# Mutating an antibody Fv against a Dialister endonuclease domain-containing protein

The target was an endonuclease domain-containing protein from Dialister, or possibly one domain of it. Its site combined helices, strands and loops, mixing nonpolar and aromatic side chains with charged ones.

Target sequence: MIKNRPPVHPLLAERARYMRSHMTPEEKHLWYDFLKTCGYKFNRQYVLGTYIVDFYSPELKLIIEVDGRQHYDEEAREYDARRTAYAESFGLTVFRITNEQIHKNFPACCTIIKDMMEERYYLILSEDRKN

Starting antibody Fv: VH: QVQLVQSGAEVKKPGASVKVSCKASGYTITDDFINWVRQAPGQGLEWMGEISFEYPFTYYDEKFQGRVTMTRDTSISTAYMELSRLRSDDTAVYYCARTFGAQFLSFSYWGQGTTVTVSS VL: DIQMTQSPSFLSASVGDRVTITCRASQSINDFFAWYQQKPEKAPKRLIYKASNLKSGVPSRFSGSGSGTEFTLTISSLQPEDFATYYCQQNYGISITFGQGTKLEIK

Structure prediction before any mutation:
Amino acid sequence: MIKNRPPVHPLLAERARYMRSHMTPEEKHLWYDFLKTCGYKFNRQYVLGTYIVDFYSPELKLIIEVDGRQHYDEEAREYDARRTAYAESFGLTVFRITNEQIHKNFPACCTIIKDMMEERYYLILSEDRKN
Amino acid sequence: QVQLVQSGAEVKKPGASVKVSCKASGYTITDDFINWVRQAPGQGLEWMGEISFEYPFTYYDEKFQGRVTMTRDTSISTAYMELSRLRSDDTAVYYCARTFGAQFLSFSYWGQGTTVTVSS
Amino acid sequence: DIQMTQSPSFLSASVGDRVTITCRASQSINDFFAWYQQKPEKAPKRLIYKASNLKSGVPSRFSGSGSGTEFTLTISSLQPEDFATYYCQQNYGISITFGQGTKLEIK
């Protein structure tokens, strides 16, 4: 659980509820074909302060983002940087994959994510033992 | 350069409907919300609701629920606001305004406004 | 709905003056707050977001402060282009609301 989590903004809650019931094909593919049954709990369209993140695992302190953007302008890059910095301020790690990566090589995406999940798990377990 | 360009002025009779367009350009239109805000002559600003370009999500302020419909056409980067059963007190300048994602929920860019006059 | 009350509603001032406009919320809204400037026949422009953050390209003579229920916009040395109507806005609630406006005119 995130320490000092901001209250959920009611408009963001409405947006998130809609997004959970209207996932993109790529989000559906990742969710139903991997994350839902991967062995760690992931929440979909999780409200974190003033941001909504695609997939969040409390146990792993891990966010996975599915990015459909083909081109980045300066505003989009600045937004992503602020979003990542904000998540990191809570001790979370952000991993981004593109729609194209999901389409072209889904098994590789799953392998990379699985390796990351295991690395995160053992890192967190190691930190708990030190305390 | 970010721009929001709105359709031209409209004159309507009570009971009619009006549909205002807002075309976005000069930025990537993902994770973007278009808000509609109106301003009656000599009055302040009144929020009407929002629509997402990425998802066909809408949320309408209670005052307009049942009379307003917001739509978008992503192929031409255009959002629409339609207000039905017009009354004389719907006479206002209608603005579209942009939020990028959920960040701060304030409006970074505004359209030039569309004057809608409702008179007998 | 969260009520936003600006004071004063009308202000007359001279170029070079220091001006302060206050906005009060009917309940605590933390820093979910913004200031806008609107000139006649023009769309509003956002000056300040998250109560005190100046948008890029907005002159440094503008500053915002406050949290909770009381917020202040300060213009440290008025310029001719600053004569406009100023609006505050809350975005804490599910519905966005604006103050009634403060018209700043030349003395």
């Amino acid at each position: 659980m995130i320490k000092n989590r901001p209250p959920v903004h009611p408009l963001l809650a409405e947006r998130a509820r809609y997004m959970r019931s209207h996932m993109t094909p790529e989000e559906k593919h990742l969710w139903y074909d991997f994350l839902k049954t991967c062995g760690y709990k992931f929440n979909r369209q999780y409200v974190l302060g003033t941001y909504i993140v695609d997939f969040y695992s409390p146990e792993l302190k891990l966010i996975i983002e599915v990015d459909g953007r083909q081109h980045y302008d300066e505003e989009a890059r600045e937004y992503d940087a602020r979003r990542t910095a904000y998540a990191e301020s809570f001790g979370l790690t952000v991993f981004r994959i593109t729609n194209e990566q999901i389409h072209k090589n889904f098994p590789a995406c799953c392998t990379i994510i699985k390796d990351m999940m295991e690395e995160r798990y053992y890192l967190i377990l190691s930190e708990d033992r030190k305390n | 350069q970010v721009q929001l360009v709105q359709s031209g002025a409209e004159v309507k009779k009570p009971g009619a409907s009006v549909k205002v367009s807002c075309k976005a350009s000069g930025y990537t239109i993902t994770d973007d919300f278009i808000n509609w805000v109106r301003q009656a002559p000599g009055q302040g600003l009144e929020w009407m609701g929002e629509i997402s370009f990425e998802y066909p999500f809408t949320y309408y302020d209670e005052k307009f629920q049942g009379r307003v419909t917001m739509t978008r056409d992503t192929s031409i980067s255009t959002a629409y606001m339609e207000l039905s059963r017009l009354r004389s007190d719907d006479t206002a300048v209608y603005y579209c305004a942009r939020t990028f994602g959920a960040q701060f929920l304030s409006f970074s860019y505004w359209g030039q406004g569309t004057t809608v006059t409702v008179s007998s | 709905d969260i009520q936003m009350t600006q004071s004063p509603s009308f202000l007359s001032a001279s170029v070079g003056d220091r001006v302060t406009i206050t906005c009060r919320a009917s309940q605590s809204i933390n820093d979910f707050f913004a200031w806008y400037q609107q000139k006649p026949e023009k769309a509003p422009k956002r000056l300040i977001y998250k109560a005190s953050n100046l948008k890029s390209g907005v002159p440094s003579r503008f500053s915002g402060s406050g949290s909770g229920t009381e917020f202040t916009l300060t213009i440290s040395s008025l310029q001719p282009e600053d004569f406009a109507t100023y609006y505050c806005q809350q975005n804490y609630g599910i519905s966005i609301t604006f103050g009634q406006g403060t018209k700043l005119e030349i003395k």

Binder residues are labelled HC (heavy chain) or LC (light chain), and numbering runs sequentially along each chain rather than following an antibody scheme. All structures and outcomes came from computational prediction, and none was measured in an experiment.

In the starting model, the binder's CDR-H2 loop lay against target Arg15 and Tyr18, CDR-H3 reached target Glu75 and Tyr79, and the light chain met target His9 and its neighbours. A script chose the mutations, and each variant was built on and compared with the working design, the best one up to that point.

## HC F57A + F100Y + Q103E

HC F57A + F100Y + Q103E was predicted to be harmful. HC Phe57 had rested on target Glu14, Arg15 and Tyr18, HC Phe100 on target Glu75, Ala76 and Tyr79, and HC Gln103 on that same tyrosine. The variant could not be placed reliably, so the loss could not be traced to either patch.

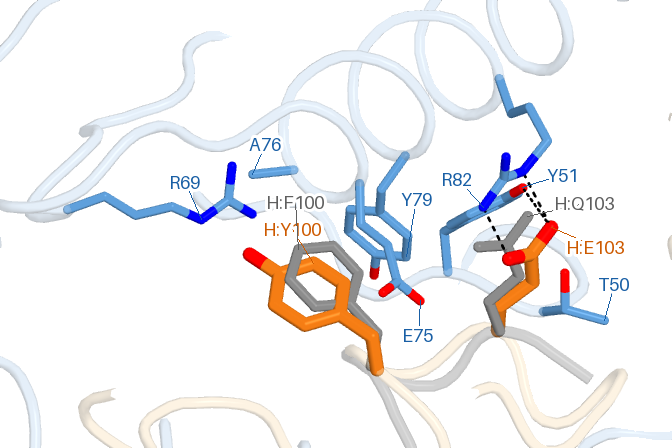
HC F100Y + Q103E near target Glu75, Tyr79 and Arg82, with old side chains in gray, new ones in orange and target residues in blue. These views use one predicted model apiece and draw its polar contacts as dashes; a bond that most other predictions lack is treated as absent in the text.

## HC F57I + A102E + Q103V

With HC F57I + A102E + Q103V, predicted affinity decreased, and no dependable pose emerged. Besides removing the HC Phe57 ring and the HC Gln103 amide, the variant put a carboxylate where HC Ala102 had touched target Leu12. A larger, charged group may have suited that nonpolar contact poorly.

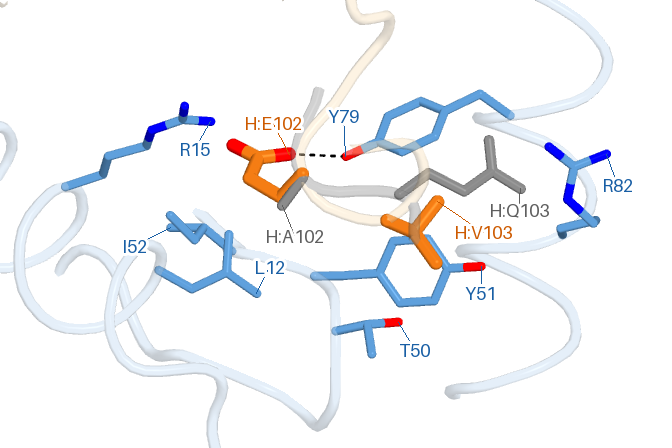
HC A102E + Q103V beside target Leu12, Arg15, Ile52 and Tyr79.

## HC F57A + T58A + LC G93Y

The modelled interface improved with HC F57A + T58A + LC G93Y, which became the working design. Whereas HC Phe57 had spanned target Glu14, Arg15 and Tyr18, the alanine sat against target Tyr18 and His22. HC Ala58 only grazed target Tyr18, and LC Tyr93 packed against target Pro10, which the glycine had scarcely reached.

Nearby, HC Tyr55 left target Tyr18, gaining packing on target Met23 and Glu27 and a hydrogen bond to target Gln45. Removing bulk may have let CDR-H2 settle differently. However, HC F57A had also appeared in a losing variant, and no mutation here could take sole credit.

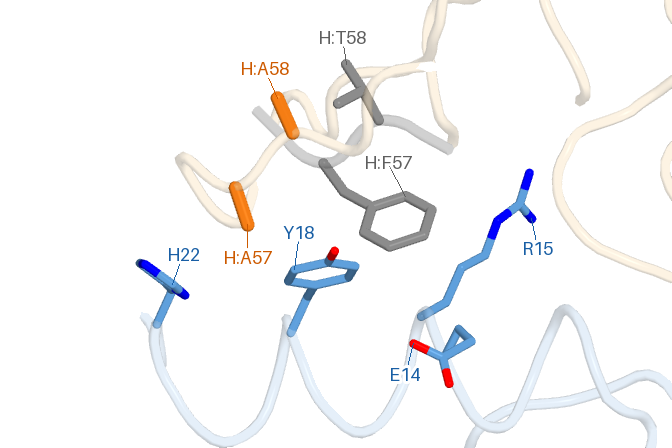
HC F57A + T58A with target Glu14, Arg15, Tyr18 and His22.

## HC A57H + F100K + LC Y93W

HC A57H + F100K + LC Y93W was predicted to be very harmful and gave no trustworthy pose. It returned bulk to the contact with target Tyr18 and His22 and enlarged the ring on target Pro10. Although HC Lys100 could in principle have paired with target Glu75, it lacked the flat surface that phenylalanine had offered target Tyr79.

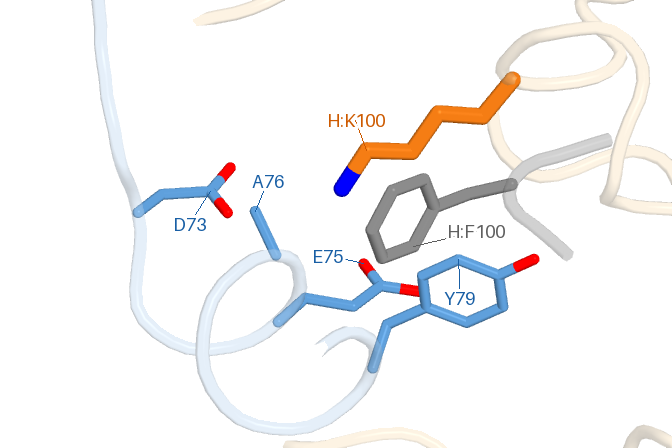
HC F100K among target Asp73, Glu75, Ala76 and Tyr79.

## HC T30V + Y55F + LC Y93E

Predicted affinity decreased sharply with HC T30V + Y55F + LC Y93E, whose placement was uncertain. HC Tyr55 had hydrogen-bonded to target Glu27, Gln45 and Asp54, so deleting its hydroxyl plausibly left polar groups unsatisfied. Losing the LC Tyr93 ring from target Pro10 may have added to the cost, while HC Thr30 had made only marginal contact.

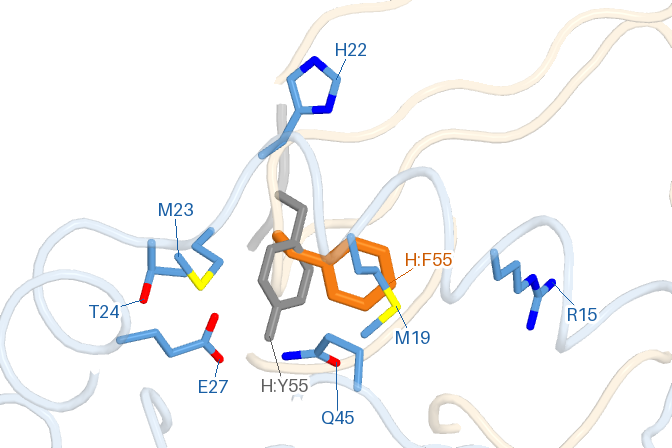
HC Y55F, laid onto the earlier design's pose, near target Met19, Glu27 and Gln45.

## HC Y55K + LC F32G + Y92F

HC Y55K + LC F32G + Y92F was predicted to be harmless, but offered no gain and was not kept. HC Lys55 replaced the tyrosine's hydrogen bonds with salt bridges to target Glu27 and Asp54 and still lay against target Met19. This suggested that the acidic patch accepted either a hydroxyl or a positive charge.

LC Phe92 preserved the packing on target His9 and Pro10 and the backbone hydrogen bond to target Leu11. LC Gly32 gave up contact with target His9 and Thr50, so gains and losses may have cancelled.

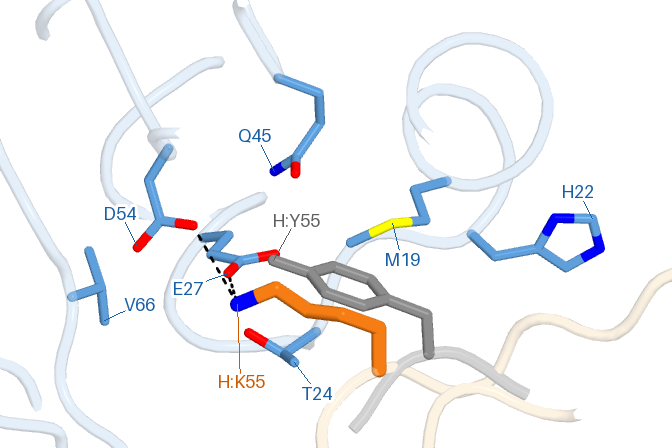
HC Y55K with target Met19, Glu27, Gln45 and Asp54.

## HC E50T + Y59M + LC I96M

The modelled interface deteriorated greatly with HC E50T + Y59M + LC I96M. HC Glu50 had formed a salt bridge with target Arg15, which threonine could not reproduce. Flexible methionines also replaced HC Tyr59 on target Tyr18 and LC Ile96 on target Leu11. Without a credible pose, the missing charge remained only a plausible cause.

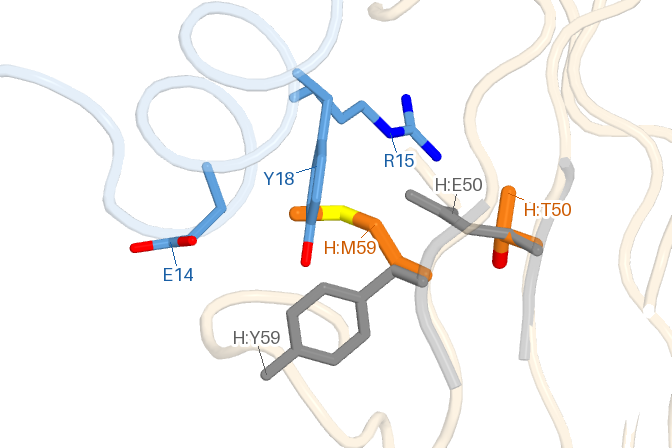
HC E50T + Y59M, superimposed on the earlier design's pose, beside target Glu14, Arg15 and Tyr18.

## HC S52D

HC S52D alone caused a large decrease in predicted affinity. The serine had no persistent target contact and the variant had no reliable pose, so contacts did not explain the result. Another carboxylate close to HC Glu50 and HC Glu54 may have disturbed CDR-H2.

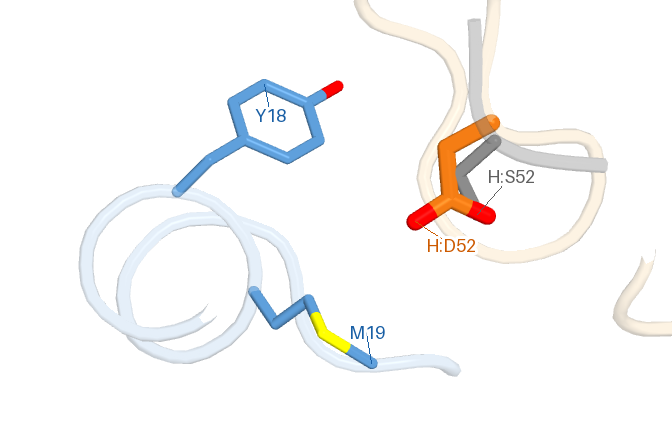
HC S52D near target Tyr18 and Met19.

## HC S108I + LC F32T + Y92F

HC S108I + LC F32T + Y92F was predicted to be strongly harmful, leaving the binding geometry unresolved. LC Y92F and loss of the LC Phe32 ring had been tolerated alongside HC Y55K. The difference might therefore have come from the threonine, the absence of that lysine, or an indirect effect of replacing HC Ser108, which had no regular target contact.

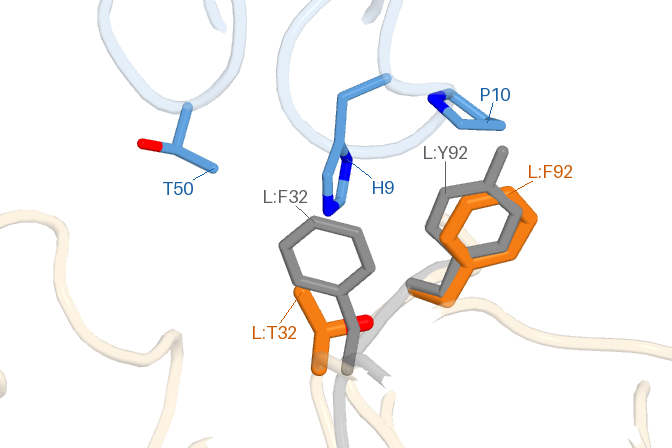
LC F32T + Y92F, laid onto the earlier design's pose, with target His9, Pro10 and Thr50.

## HC E54Q + LC N91L + I96L

With HC E54Q + LC N91L + I96L, the modelled interface deteriorated. HC Gln54 removed a negative charge near target Glu27 and traded packing on target Thr24 for Met19. LC Leu91 kept the backbone hydrogen bond to target His9, but LC Leu96 lost the isoleucine's contact with target Leu11.

The pose also shifted, costing HC Tyr55 its packing on target Glu27 and its bond to target Gln45. Those losses may have outweighed both the relief of repulsion and the contacts gained elsewhere.

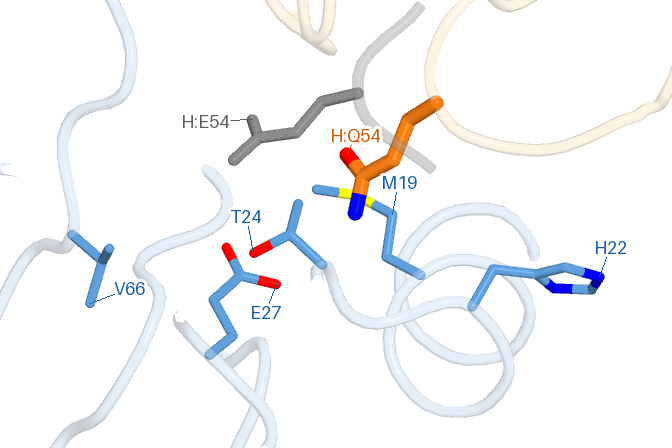
HC E54Q beside target Met19, Thr24 and Glu27.

## HC D31Q + F100W + Y109H

Predicted affinity fell steeply with HC D31Q + F100W + Y109H, and no convincing pose was found. HC Asp31 had lacked a stable partner, but HC Tyr109 had hydrogen-bonded to target Glu75, on the helix covered by HC Phe100. Enlarging one ring while shortening the other may have spoiled that fit.

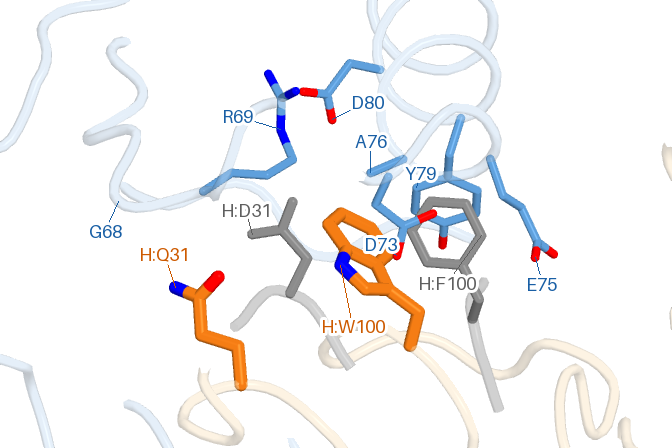
HC D31Q + F100W with target Arg69, Glu75, Ala76 and Tyr79.

## HC T28I + F104I + LC Y92I

HC T28I + F104I + LC Y92I made the modelled interface deteriorate severely. HC Thr28 had touched target Arg69 and Ala76, HC Phe104 target Thr50, and LC Tyr92 target His9 and Pro10. Branched isoleucines may have been poor substitutes for the rings, although the new contacts could not be established.

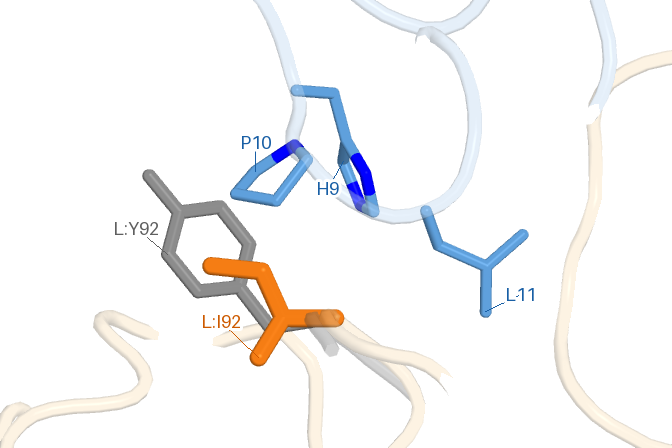
LC Y92I, overlaid on the earlier design's pose, near target His9, Pro10 and Leu11.

## HC Q103E + F104P + LC N91L

HC Q103E + F104P + LC N91L was predicted to be helpful and became the working design. HC Gln103 had only brushed target Arg82, whereas the negatively charged glutamate formed a salt bridge with it, hydrogen-bonded to target Tyr51 and packed against target Tyr51 and Tyr79. HC Pro104 kept the contact with target Thr50 and took over target His9 and Leu12 from HC Leu105.

HC Ala102 gained a backbone hydrogen bond to target Arg15 and packing on target Ile52, while LC Leu91 retained its backbone bond to target His9. Proline may have shaped CDR-H3 to present the glutamate. Since HC Q103E and LC N91L had each occurred in a losing variant, the credit belonged to the combination.

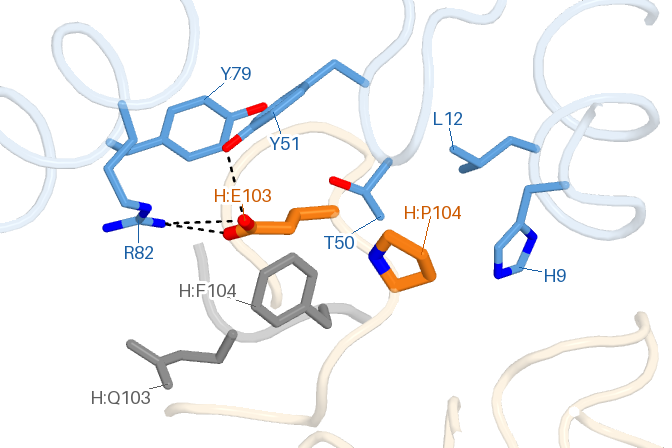
HC Q103E + F104P, with the old binder laid onto the new pose, among target His9, Leu12, Tyr51 and Arg82.

## HC T30S

HC T30S left predicted affinity essentially unchanged and was not carried forward. The threonine had skimmed target Gly68, and the serine leaned on target Arg69. The extra methyl group apparently mattered little at this CDR-H1 position.

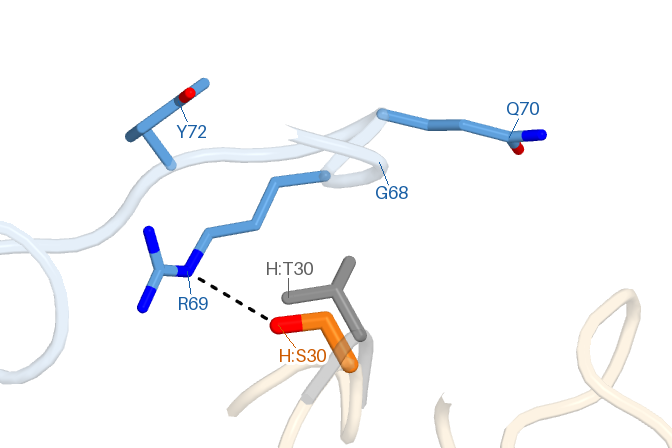
HC T30S beside target Gly68 and Arg69.

## HC T28H + LC F32L + I94V

HC T28H + LC F32L + I94V was predicted to be very harmful and yielded no secure pose. HC Thr28 no longer had a consistent contact, while LC Phe32 had packed against target His9 and Thr50, and LC Ile94 against target Glu14. Reduced packing was a possible cause, but the earlier tolerance of LC F32G argued against blaming that ring alone.

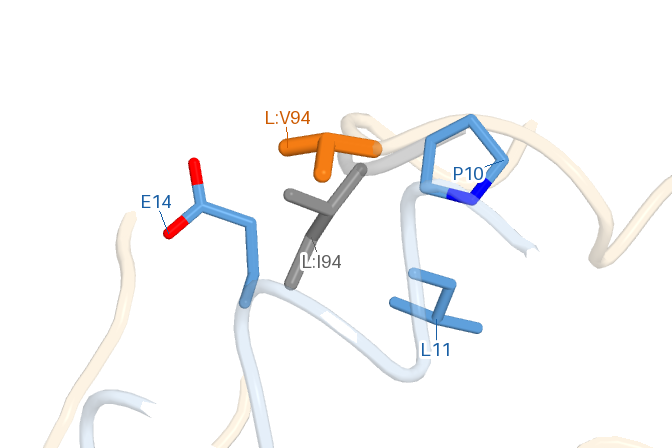
LC I94V with target Pro10, Leu11 and Glu14.

## HC P56G

Predicted affinity increased with HC P56G, which entered the working design. Both proline and glycine made only glancing contact with target His22, so contacts did not account for the gain. Glycine's backbone freedom may have eased the fit of neighbouring HC Tyr55 and HC Ala57.

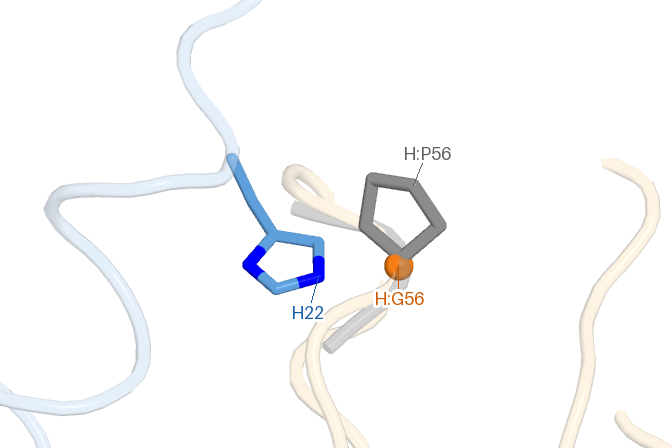
HC P56G next to target His22.

## HC F33L + Y55N + A57N

The modelled interface deteriorated with HC F33L + Y55N + A57N. HC Asn57 kept the alanine's packing and added hydrogen bonds to the target backbone at Tyr18, Met19 and His22. However, HC Leu33 lost target Met19, and HC Asn55 lost the tyrosine's close packing and its bonds to target Glu27, Gln45 and Asp54. Asparagine was probably too short to reach the acidic patch that tyrosine and lysine had engaged.

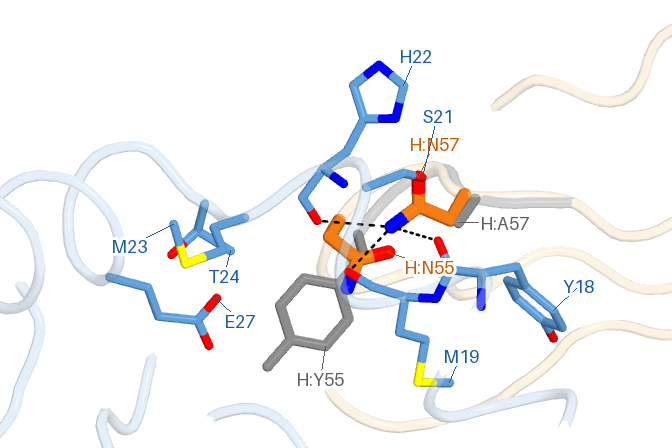
HC Y55N + A57N among target Tyr18, Met19, His22 and Glu27.

## What this target wanted from a binder

The best design carried HC P56G + F57A + T58A + Q103E + F104P and LC N91L + G93Y. Its modelled interface was greatly improved over the start and was predicted with moderate confidence.

Final sequence: VH: QVQLVQSGAEVKKPGASVKVSCKASGYTITDDFINWVRQAPGQGLEWMGEISFEYGAAYYDEKFQGRVTMTRDTSISTAYMELSRLRSDDTAVYYCARTFGAEPLSFSYWGQGTTVTVSS VL: DIQMTQSPSFLSASVGDRVTITCRASQSINDFFAWYQQKPEKAPKRLIYKASNLKSGVPSRFSGSGSGTEFTLTISSLQPEDFATYYCQQLYYISITFGQGTKLEIK

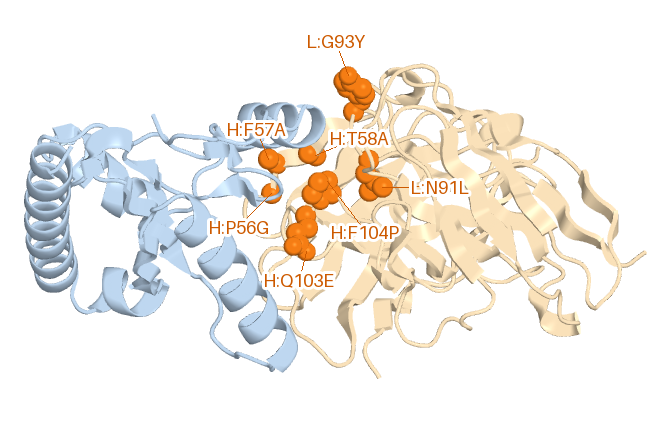
The whole final complex, with the target in pale blue, the binder in pale orange and side chains that differ from the start as orange spheres.

In CDR-H2, the predictions favored a long hydrogen-bond donor at HC 55, reaching past target Met19 to target Glu27 and Asp54. Tyrosine filled that role, as did lysine in one combination. They also favored glycine at HC 56, the only gain isolated by a single mutation. The best model placed a small alanine at HC 57 against target Tyr18 and His22 and kept HC Glu50 paired with target Arg15.

In CDR-H3, the favored arrangement set HC Phe100 on target Glu75 and Tyr79, the small HC Ala102 by target Ile52, the acidic HC Glu103 opposite target Arg82, and HC Pro104 against target His9 and Leu12. Aromatic rings at LC 92 and 93 and isoleucine at LC 96 covered the target stretch from His9 to Leu11.

The predictions most directly disfavored aspartate at HC 52. They also went against variants that replaced HC Phe100, removed the HC Glu50 charge, or left HC 55 without a far-reaching polar tip, although each of those mutations was tested only in combination with others.